# Mutating a nanobody against a bacterial peptidoglycan recognition protein

The target was a bacterial member of the peptidoglycan recognition protein family, possibly a single domain of it. Its site combined a polar loop, a neighboring helix and a patch of aromatic side chains.

Target sequence: MSTRPELGSTLNLQIDHIPEGRPNRSGSPLRPEFITVHNTDNRGKTADAEAHSRFLKNTGYYVHNGSKRWVSWHYTVDHDSCVRHLPLNEVGWHAGSSLGNSSSIGIEICMNDALNQDMAFDRAQRLIACLCYDLGFDPKMVVKPHMHWSGKLCPSLLLTNGKLGAKWANFIVGIQGYLDDISDPVGV

Starting nanobody sequence: EVQLQASGGGFVQPGGSLRLSCAASGATLSGYSMGWFRQAPGKEREFVSAISLGRFGLHYYADSVKGRFTISRDNSKNTVYLQMNSLRAEDTATYYCAWGDIGPDDYDYVYWGQGTQVTVSS

Backbone model:
Amino acid sequence: MSTRPELGSTLNLQIDHIPEGRPNRSGSPLRPEFITVHNTDNRGKTADAEAHSRFLKNTGYYVHNGSKRWVSWHYTVDHDSCVRHLPLNEVGWHAGSSLGNSSSIGIEICMNDALNQDMAFDRAQRLIACLCYDLGFDPKMVVKPHMHWSGKLCPSLLLTNGKLGAKWANFIVGIQGYLDDISDPVGV
Amino acid sequence: EVQLQASGGGFVQPGGSLRLSCAASGATLSGYSMGWFRQAPGKEREFVSAISLGRFGLHYYADSVKGRFTISRDNSKNTVYLQMNSLRAEDTATYYCAWGDIGPDDYDYVYWGQGTQVTVSS
Repeated sequence: MSTRPELGSTLNLQIDHIPEGRPNRSGSPLRPEFITVHNTDNRGKTADAEAHSRFLKNTGYYVHNGSKRWVSWHYTVDHDSCVRHLPLNEVGWHAGSSLGNSSSIGIEICMNDALNQDMAFDRAQRLIACLCYDLGFDPKMVVKPHMHWSGKLCPSLLLTNGKLGAKWANFIVGIQGYLDDISDPVGV
Repeated sequence: EVQLQASGGGFVQPGGSLRLSCAASGATLSGYSMGWFRQAPGKEREFVSAISLGRFGLHYYADSVKGRFTISRDNSKNTVYLQMNSLRAEDTATYYCAWGDIGPDDYDYVYWGQGTQVTVSS
């Protein structure tokens, strides 16, 4: 049993927002209805949450077939830290669809440390449980893989043969477990 | 395996620019990194720059090249570019591209291309 503040304190959360005025900072209002889960698709040992924060602040796009594609999302989570990149009331461009972007909080889970990968997923589950508690969300109804919006094979490490299966189901169960264990504050 | 071909070297005057390319072929490039290293005669090989090959290209630069060099890629291609601006005589070296884990250490890179010569002189 943990209080909401106690669970949140385990996240090692750092707030490091994309500066206002950057091309990848939408400024558009978000009223979250869903939480979209991604894997970063970066496997190098230095590709942690802080490195993705630098990417979002200094670059914020990728090039595909000669065209820039601007991106942003709300959180990156690795095995020992969590960084918030956008206010939760602002749209991020992460889902690969207008509906997914305009309705969901985007969470990227790092893949930079295979030996500690379970710790990265566990930290993400604690983060999402905190968000579900704060927003009154049911994880089974609101937590969506990137695949849900885009059809892309993402989050890659939570798929089985390119499809949702036991890994995804167990990820959701873990979120529910943390959410169920959040107790009300003692007193008043 | 991964095969790497570096190109784009040449002779240029100080203050000039060159663009190096590293084309990769072979198995499984996704999610790892390509880096540039350089070695001048009589000196140890040193890190220049690296980019991750996932969708979000994470950029790394040696302090000596920050602000002058830009590493980039197009996700639709297996080619990494190093744009070198404001070149100085001290940038003269053989430039090697390498594939492996992202970082400044050469032992993190598994496959190495043959180098391309960059010469900056009056």

Residues are numbered sequentially along each chain, without an antibody numbering scheme. All structures and binding effects here were predicted by computation and are not experimental findings. Each mutant was made from, and compared with, the best design so far, called the parent.

## R55L

Binder Arg55, in CDR2, lay against target Tyr62 and formed a salt bridge with Glu108, although the like-charged Lys152 was nearby. When placed in the parent, R55L seemed strongly unfavorable to predicted binding. The mutant could not be positioned reliably. Leucine cannot pair with a carboxylate, and losing the bridge probably outweighed any relief from repulsion.

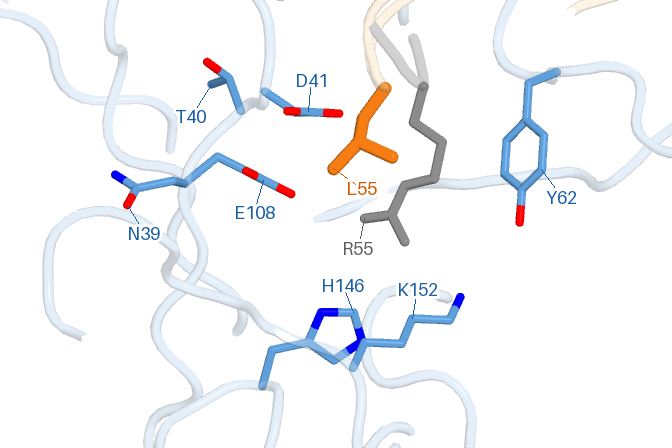
R55L overlaid on the parent's pose near target Tyr62, Glu108 and Lys152, with the old side chain gray, the new one orange and target residues blue. Here and below, any dashes link polar atoms that lie close in one sampled model; the text goes by what most predictions agree on, which may be fewer bonds.

## G54E

Binder Gly54, also in CDR2, hydrogen-bonded through its backbone to target Asn42. The predicted affinity of G54E came out far behind the parent's, and no dependable binding mode emerged. Glycine fits tight spaces and permits unusual backbone angles, either of which may have mattered here.

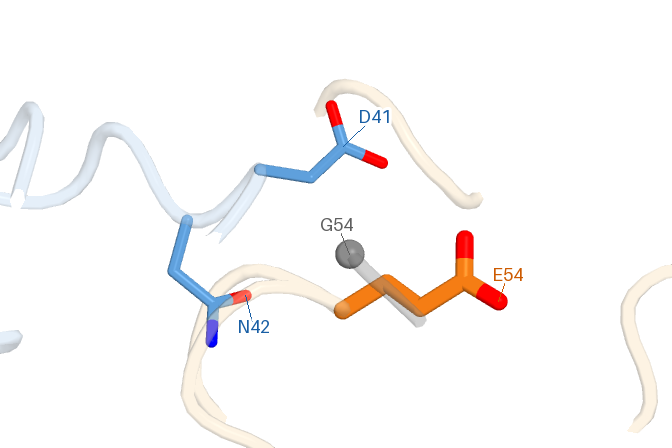
G54E overlaid on the parent's pose beside target Asp41 and Asn42.

## G57P

Binder Gly57, in CDR2, only grazed target Phe55. With G57P in place, the binder was predicted to outbind the parent. Proline rested against target Phe55 and Tyr62, while binder Phe56 exchanged its contact with Tyr62 for one with target His52. The ring probably supplied nonpolar surface and steadied the loop. This mutant became the parent.

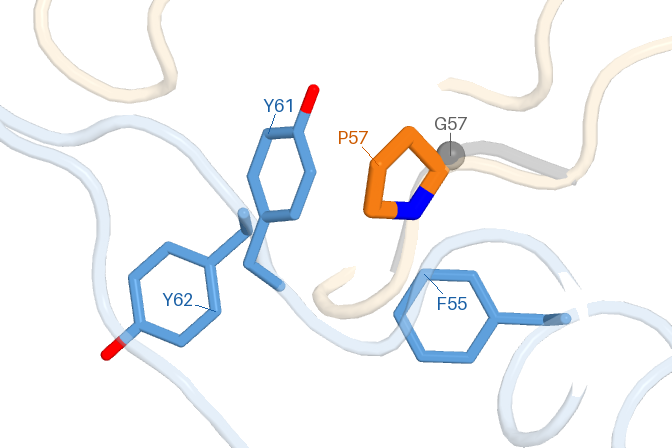
G57P beside target Phe55, Tyr61 and Tyr62.

## S52D

Binder Ser52, in CDR2, hydrogen-bonded to target Asn42. S52D was expected to bind less avidly than the parent. Aspartate kept the bond and pressed closer to Asn42, as did binder Phe56, and binder His59 gained a hydrogen bond to target Thr59. However, binder Gly31 and Tyr32 lost hold of target Arg43, and Gly54 lost its bond to Asn42. The larger, charged group apparently disturbed the surrounding network.

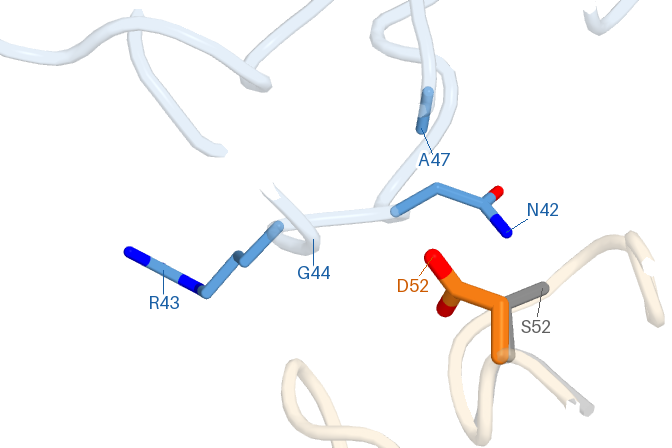
S52D beside target Asn42, Arg43, Gly44 and Ala47.

## I102L

Binder Ile102, in CDR3, touched target Gly44 and Thr46, and its backbone hydrogen-bonded to the latter. This mutation did not appreciably change predicted binding, so the parent stayed. Leucine preserved only the backbone bond, suggesting that the isoleucine's packing contributed little.

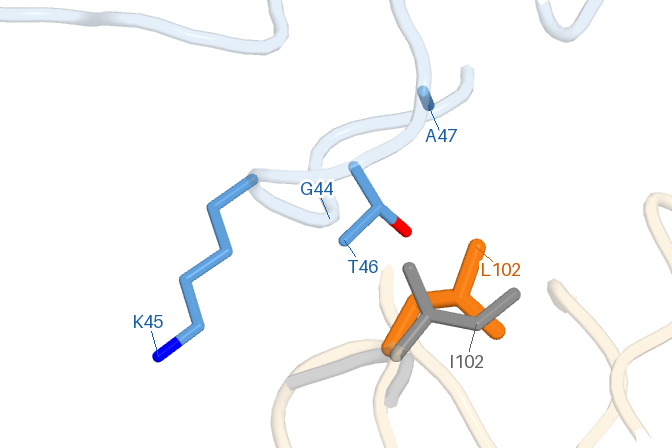
I102L beside the target loop from Gly44 to Ala47.

## G31K

Binder Gly31, in CDR1, shared a backbone-to-backbone hydrogen bond with target Arg43. In the prediction, G31K appeared severely detrimental to binding, and the mutant's placement was uncertain. Lysine may have crowded this close approach or been repelled by the arginine.

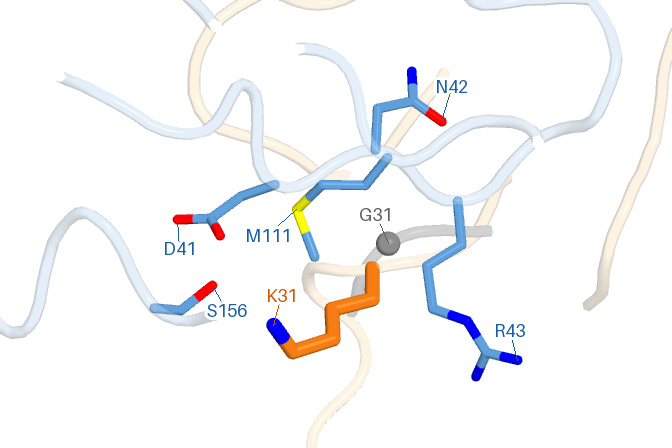
G31K near target Asp41, Asn42 and Arg43.

## Y107E

Binder Tyr107, in CDR3, had no persistent contact with the target. Y107E seemed inconsequential for predicted binding and was not kept. Glutamate also stayed clear of the target, which probably explains why so different a side chain was tolerated.

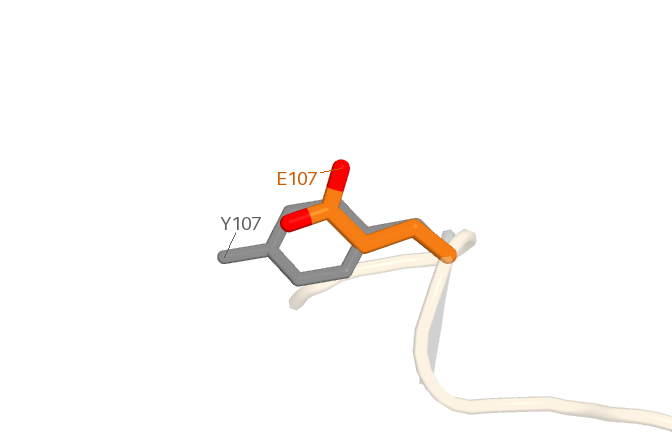
Y107E, with no target residue close enough to be drawn.

## F56T

Binder Phe56, in CDR2, nestled among target His52, Phe55, Val71, Trp73 and Glu108, with a backbone hydrogen bond to Asn42. The computed affinity of F56T fell far below the parent's. No trustworthy pose was found. Threonine is smaller and carries a hydroxyl, which may have suited this largely nonpolar pocket poorly.

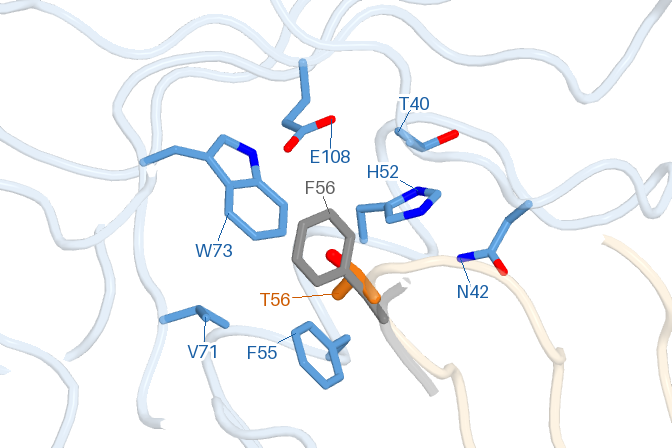
F56T overlaid on the parent's pose among target His52, Phe55, Val71 and Trp73.

## P57V

Binder Pro57 leaned on target Phe55 and Tyr62. With P57V in place, the binder was predicted to underperform the parent by a wide margin, and it lacked a well-defined pose. Valine is similarly nonpolar, so the likelier cause was its branched shape or different backbone preferences.

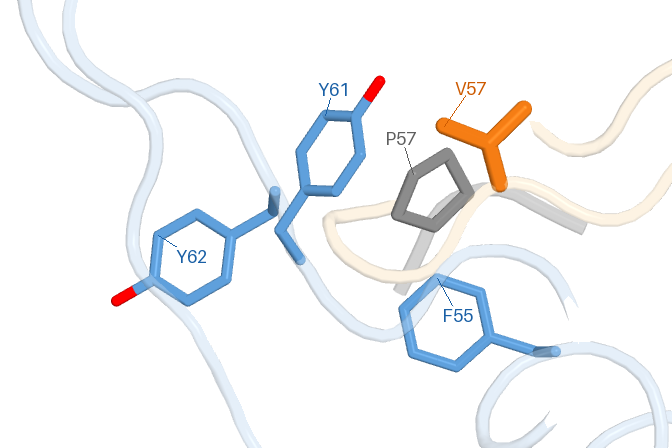
P57V beside target Phe55, Tyr61 and Tyr62.

## P57L

Here leucine replaced the same proline against target Phe55 and Tyr62. P57L was expected to bind far less avidly than the parent, again without a reliable pose. Since glycine had been tolerated while valine and leucine were not, this position probably needed a compact residue compatible with the loop's bend.

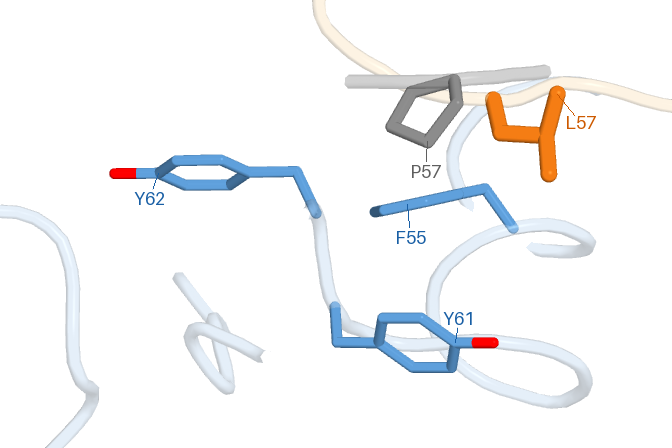
P57L beside target Phe55, Tyr61 and Tyr62.

## G103T

Binder Gly103, in CDR3, made no lasting contact with the target. This mutation helped predicted binding. Threonine settled against target Thr46, while binder Ile102 gave up its packing with Gly44 and Thr46. The new side chain may have fitted Thr46 better or stiffened the loop, though the contacts alone did not explain the gain. This mutant, carrying G57P/G103T, became the parent.

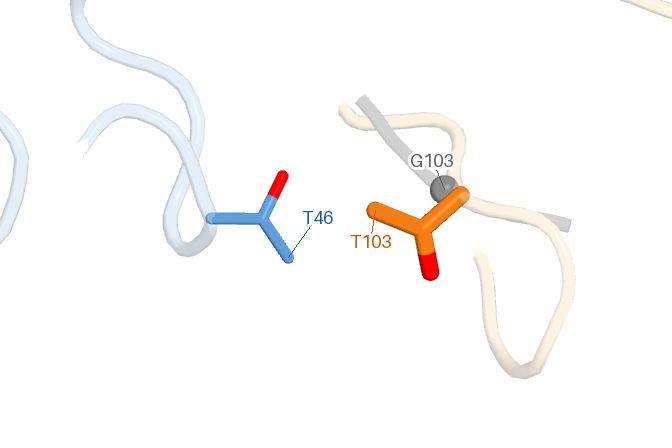
G103T beside target Thr46.

## F56V

In this parent, binder Phe56 occupied the same pocket, kept its backbone bond to target Asn42 and also touched Thr40. F56V appeared inconsequential for modelled binding and was not adopted. Valine retained the bond and the contacts with target His52, Phe55 and Trp73, but did not reach Thr40, Val71 or Glu108. Binder Arg55 also lost contact with target Asp41. Valine and threonine are nearly the same size, so polarity probably mattered more than bulk, although the two were tested in different parents.

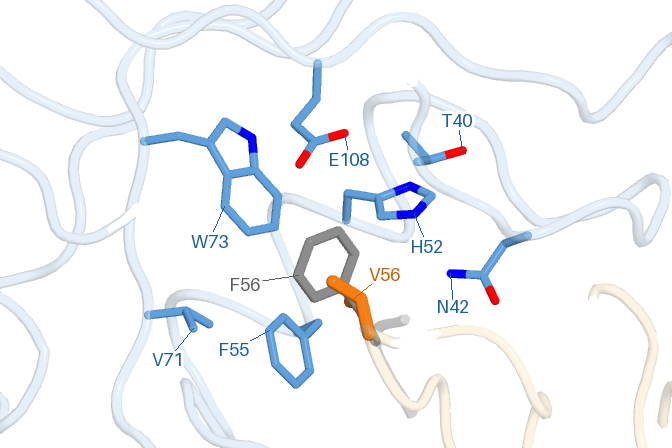
F56V among target His52, Phe55, Val71 and Trp73.

## L58M

Binder Leu58, in CDR2, covered target Ala47, Ala51, His52 and Phe55. When placed in the parent, L58M seemed unfavorable to predicted binding. Methionine held all these contacts except the one with Phe55. Binder Gly54 and Phe56 lost their backbone bonds to target Asn42, and Arg55 parted from target Asp41. Leucine's branched shape may have braced CDR2 better than a flexible, straight chain.

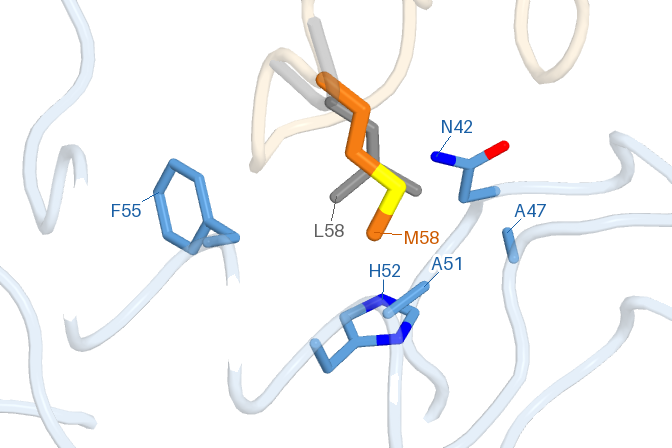
L58M beside target Ala47, Ala51, His52 and Phe55.

## G54L

Binder Gly54 still made its backbone bond to target Asn42. The predicted affinity of G54L came out far behind the parent's, with no convincing placement. Acidic and nonpolar replacements had now fared alike, pointing to limited space or backbone geometry more than to charge.

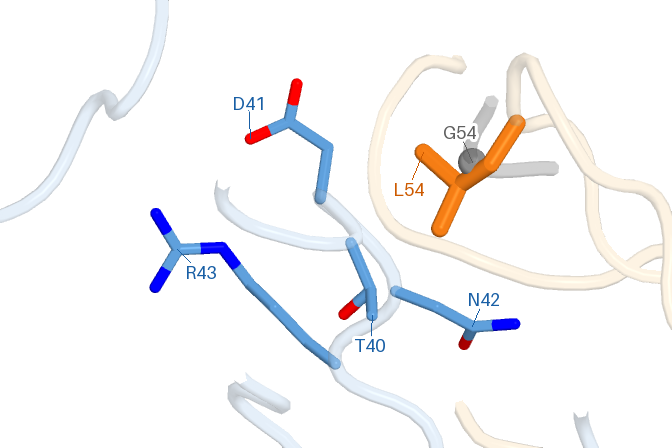
G54L beside the target loop from Thr40 to Arg43.

## F56N

Asparagine replaced binder Phe56 in the pocket lined by target His52, Phe55, Val71 and Trp73. With F56N in place, the binder was predicted to fall far short of the parent, and its pose was unresolved. Like threonine, asparagine would have brought a polar group into the pocket, supporting the inference that nonpolar character mattered most.

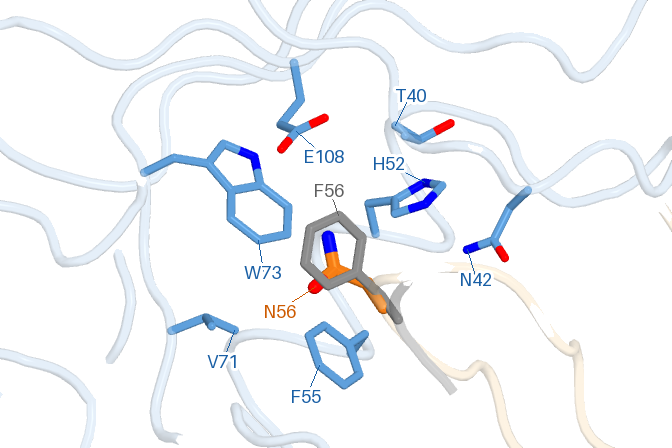
F56N overlaid on the parent's pose among target His52, Phe55, Val71 and Trp73.

## The final design

The best design overall was G57P/G103T. It was predicted to bind far better than the starting nanobody, with a confidently modelled interface.

Final nanobody sequence: EVQLQASGGGFVQPGGSLRLSCAASGATLSGYSMGWFRQAPGKEREFVSAISLGRFPLHYYADSVKGRFTISRDNSKNTVYLQMNSLRAEDTATYYCAWGDITPDDYDYVYWGQGTQVTVSS

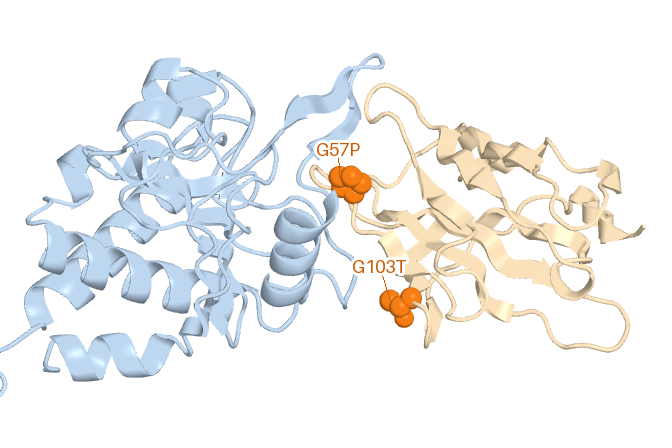
The final complex, with the target pale blue, the binder pale orange and the G57P/G103T side chains as orange spheres.

## What this target wants from a binder

The predictions favored an interface centered on CDR2. Binder Arg55 paired with target Glu108, and position 56 needed a nonpolar side chain, phenylalanine or valine, against target His52, Phe55 and Trp73. Proline was preferred at 57, facing target Phe55 and Tyr62, and leucine at 58, against the helix. Binder Ser52 and Gly54 at target Asn42, and Gly31 at target Arg43, were best left small.

In CDR3, the predictions favored threonine at 103 beside target Thr46, while 102 and 107 tolerated the mutations tried. Binder Asp101, Asp106 and Asp108 gathered around target Lys45, and framework residues Asp74 to Ser76 hydrogen-bonded along target Val63 to Gly66, but their importance went untested.

The mutations to avoid, by these predictions, were bulky replacements at binder positions 31 and 54, leucine at 55, polar residues at 56, and valine or leucine at 57. Aspartate at 52 and methionine at 58 carried smaller but clear penalties.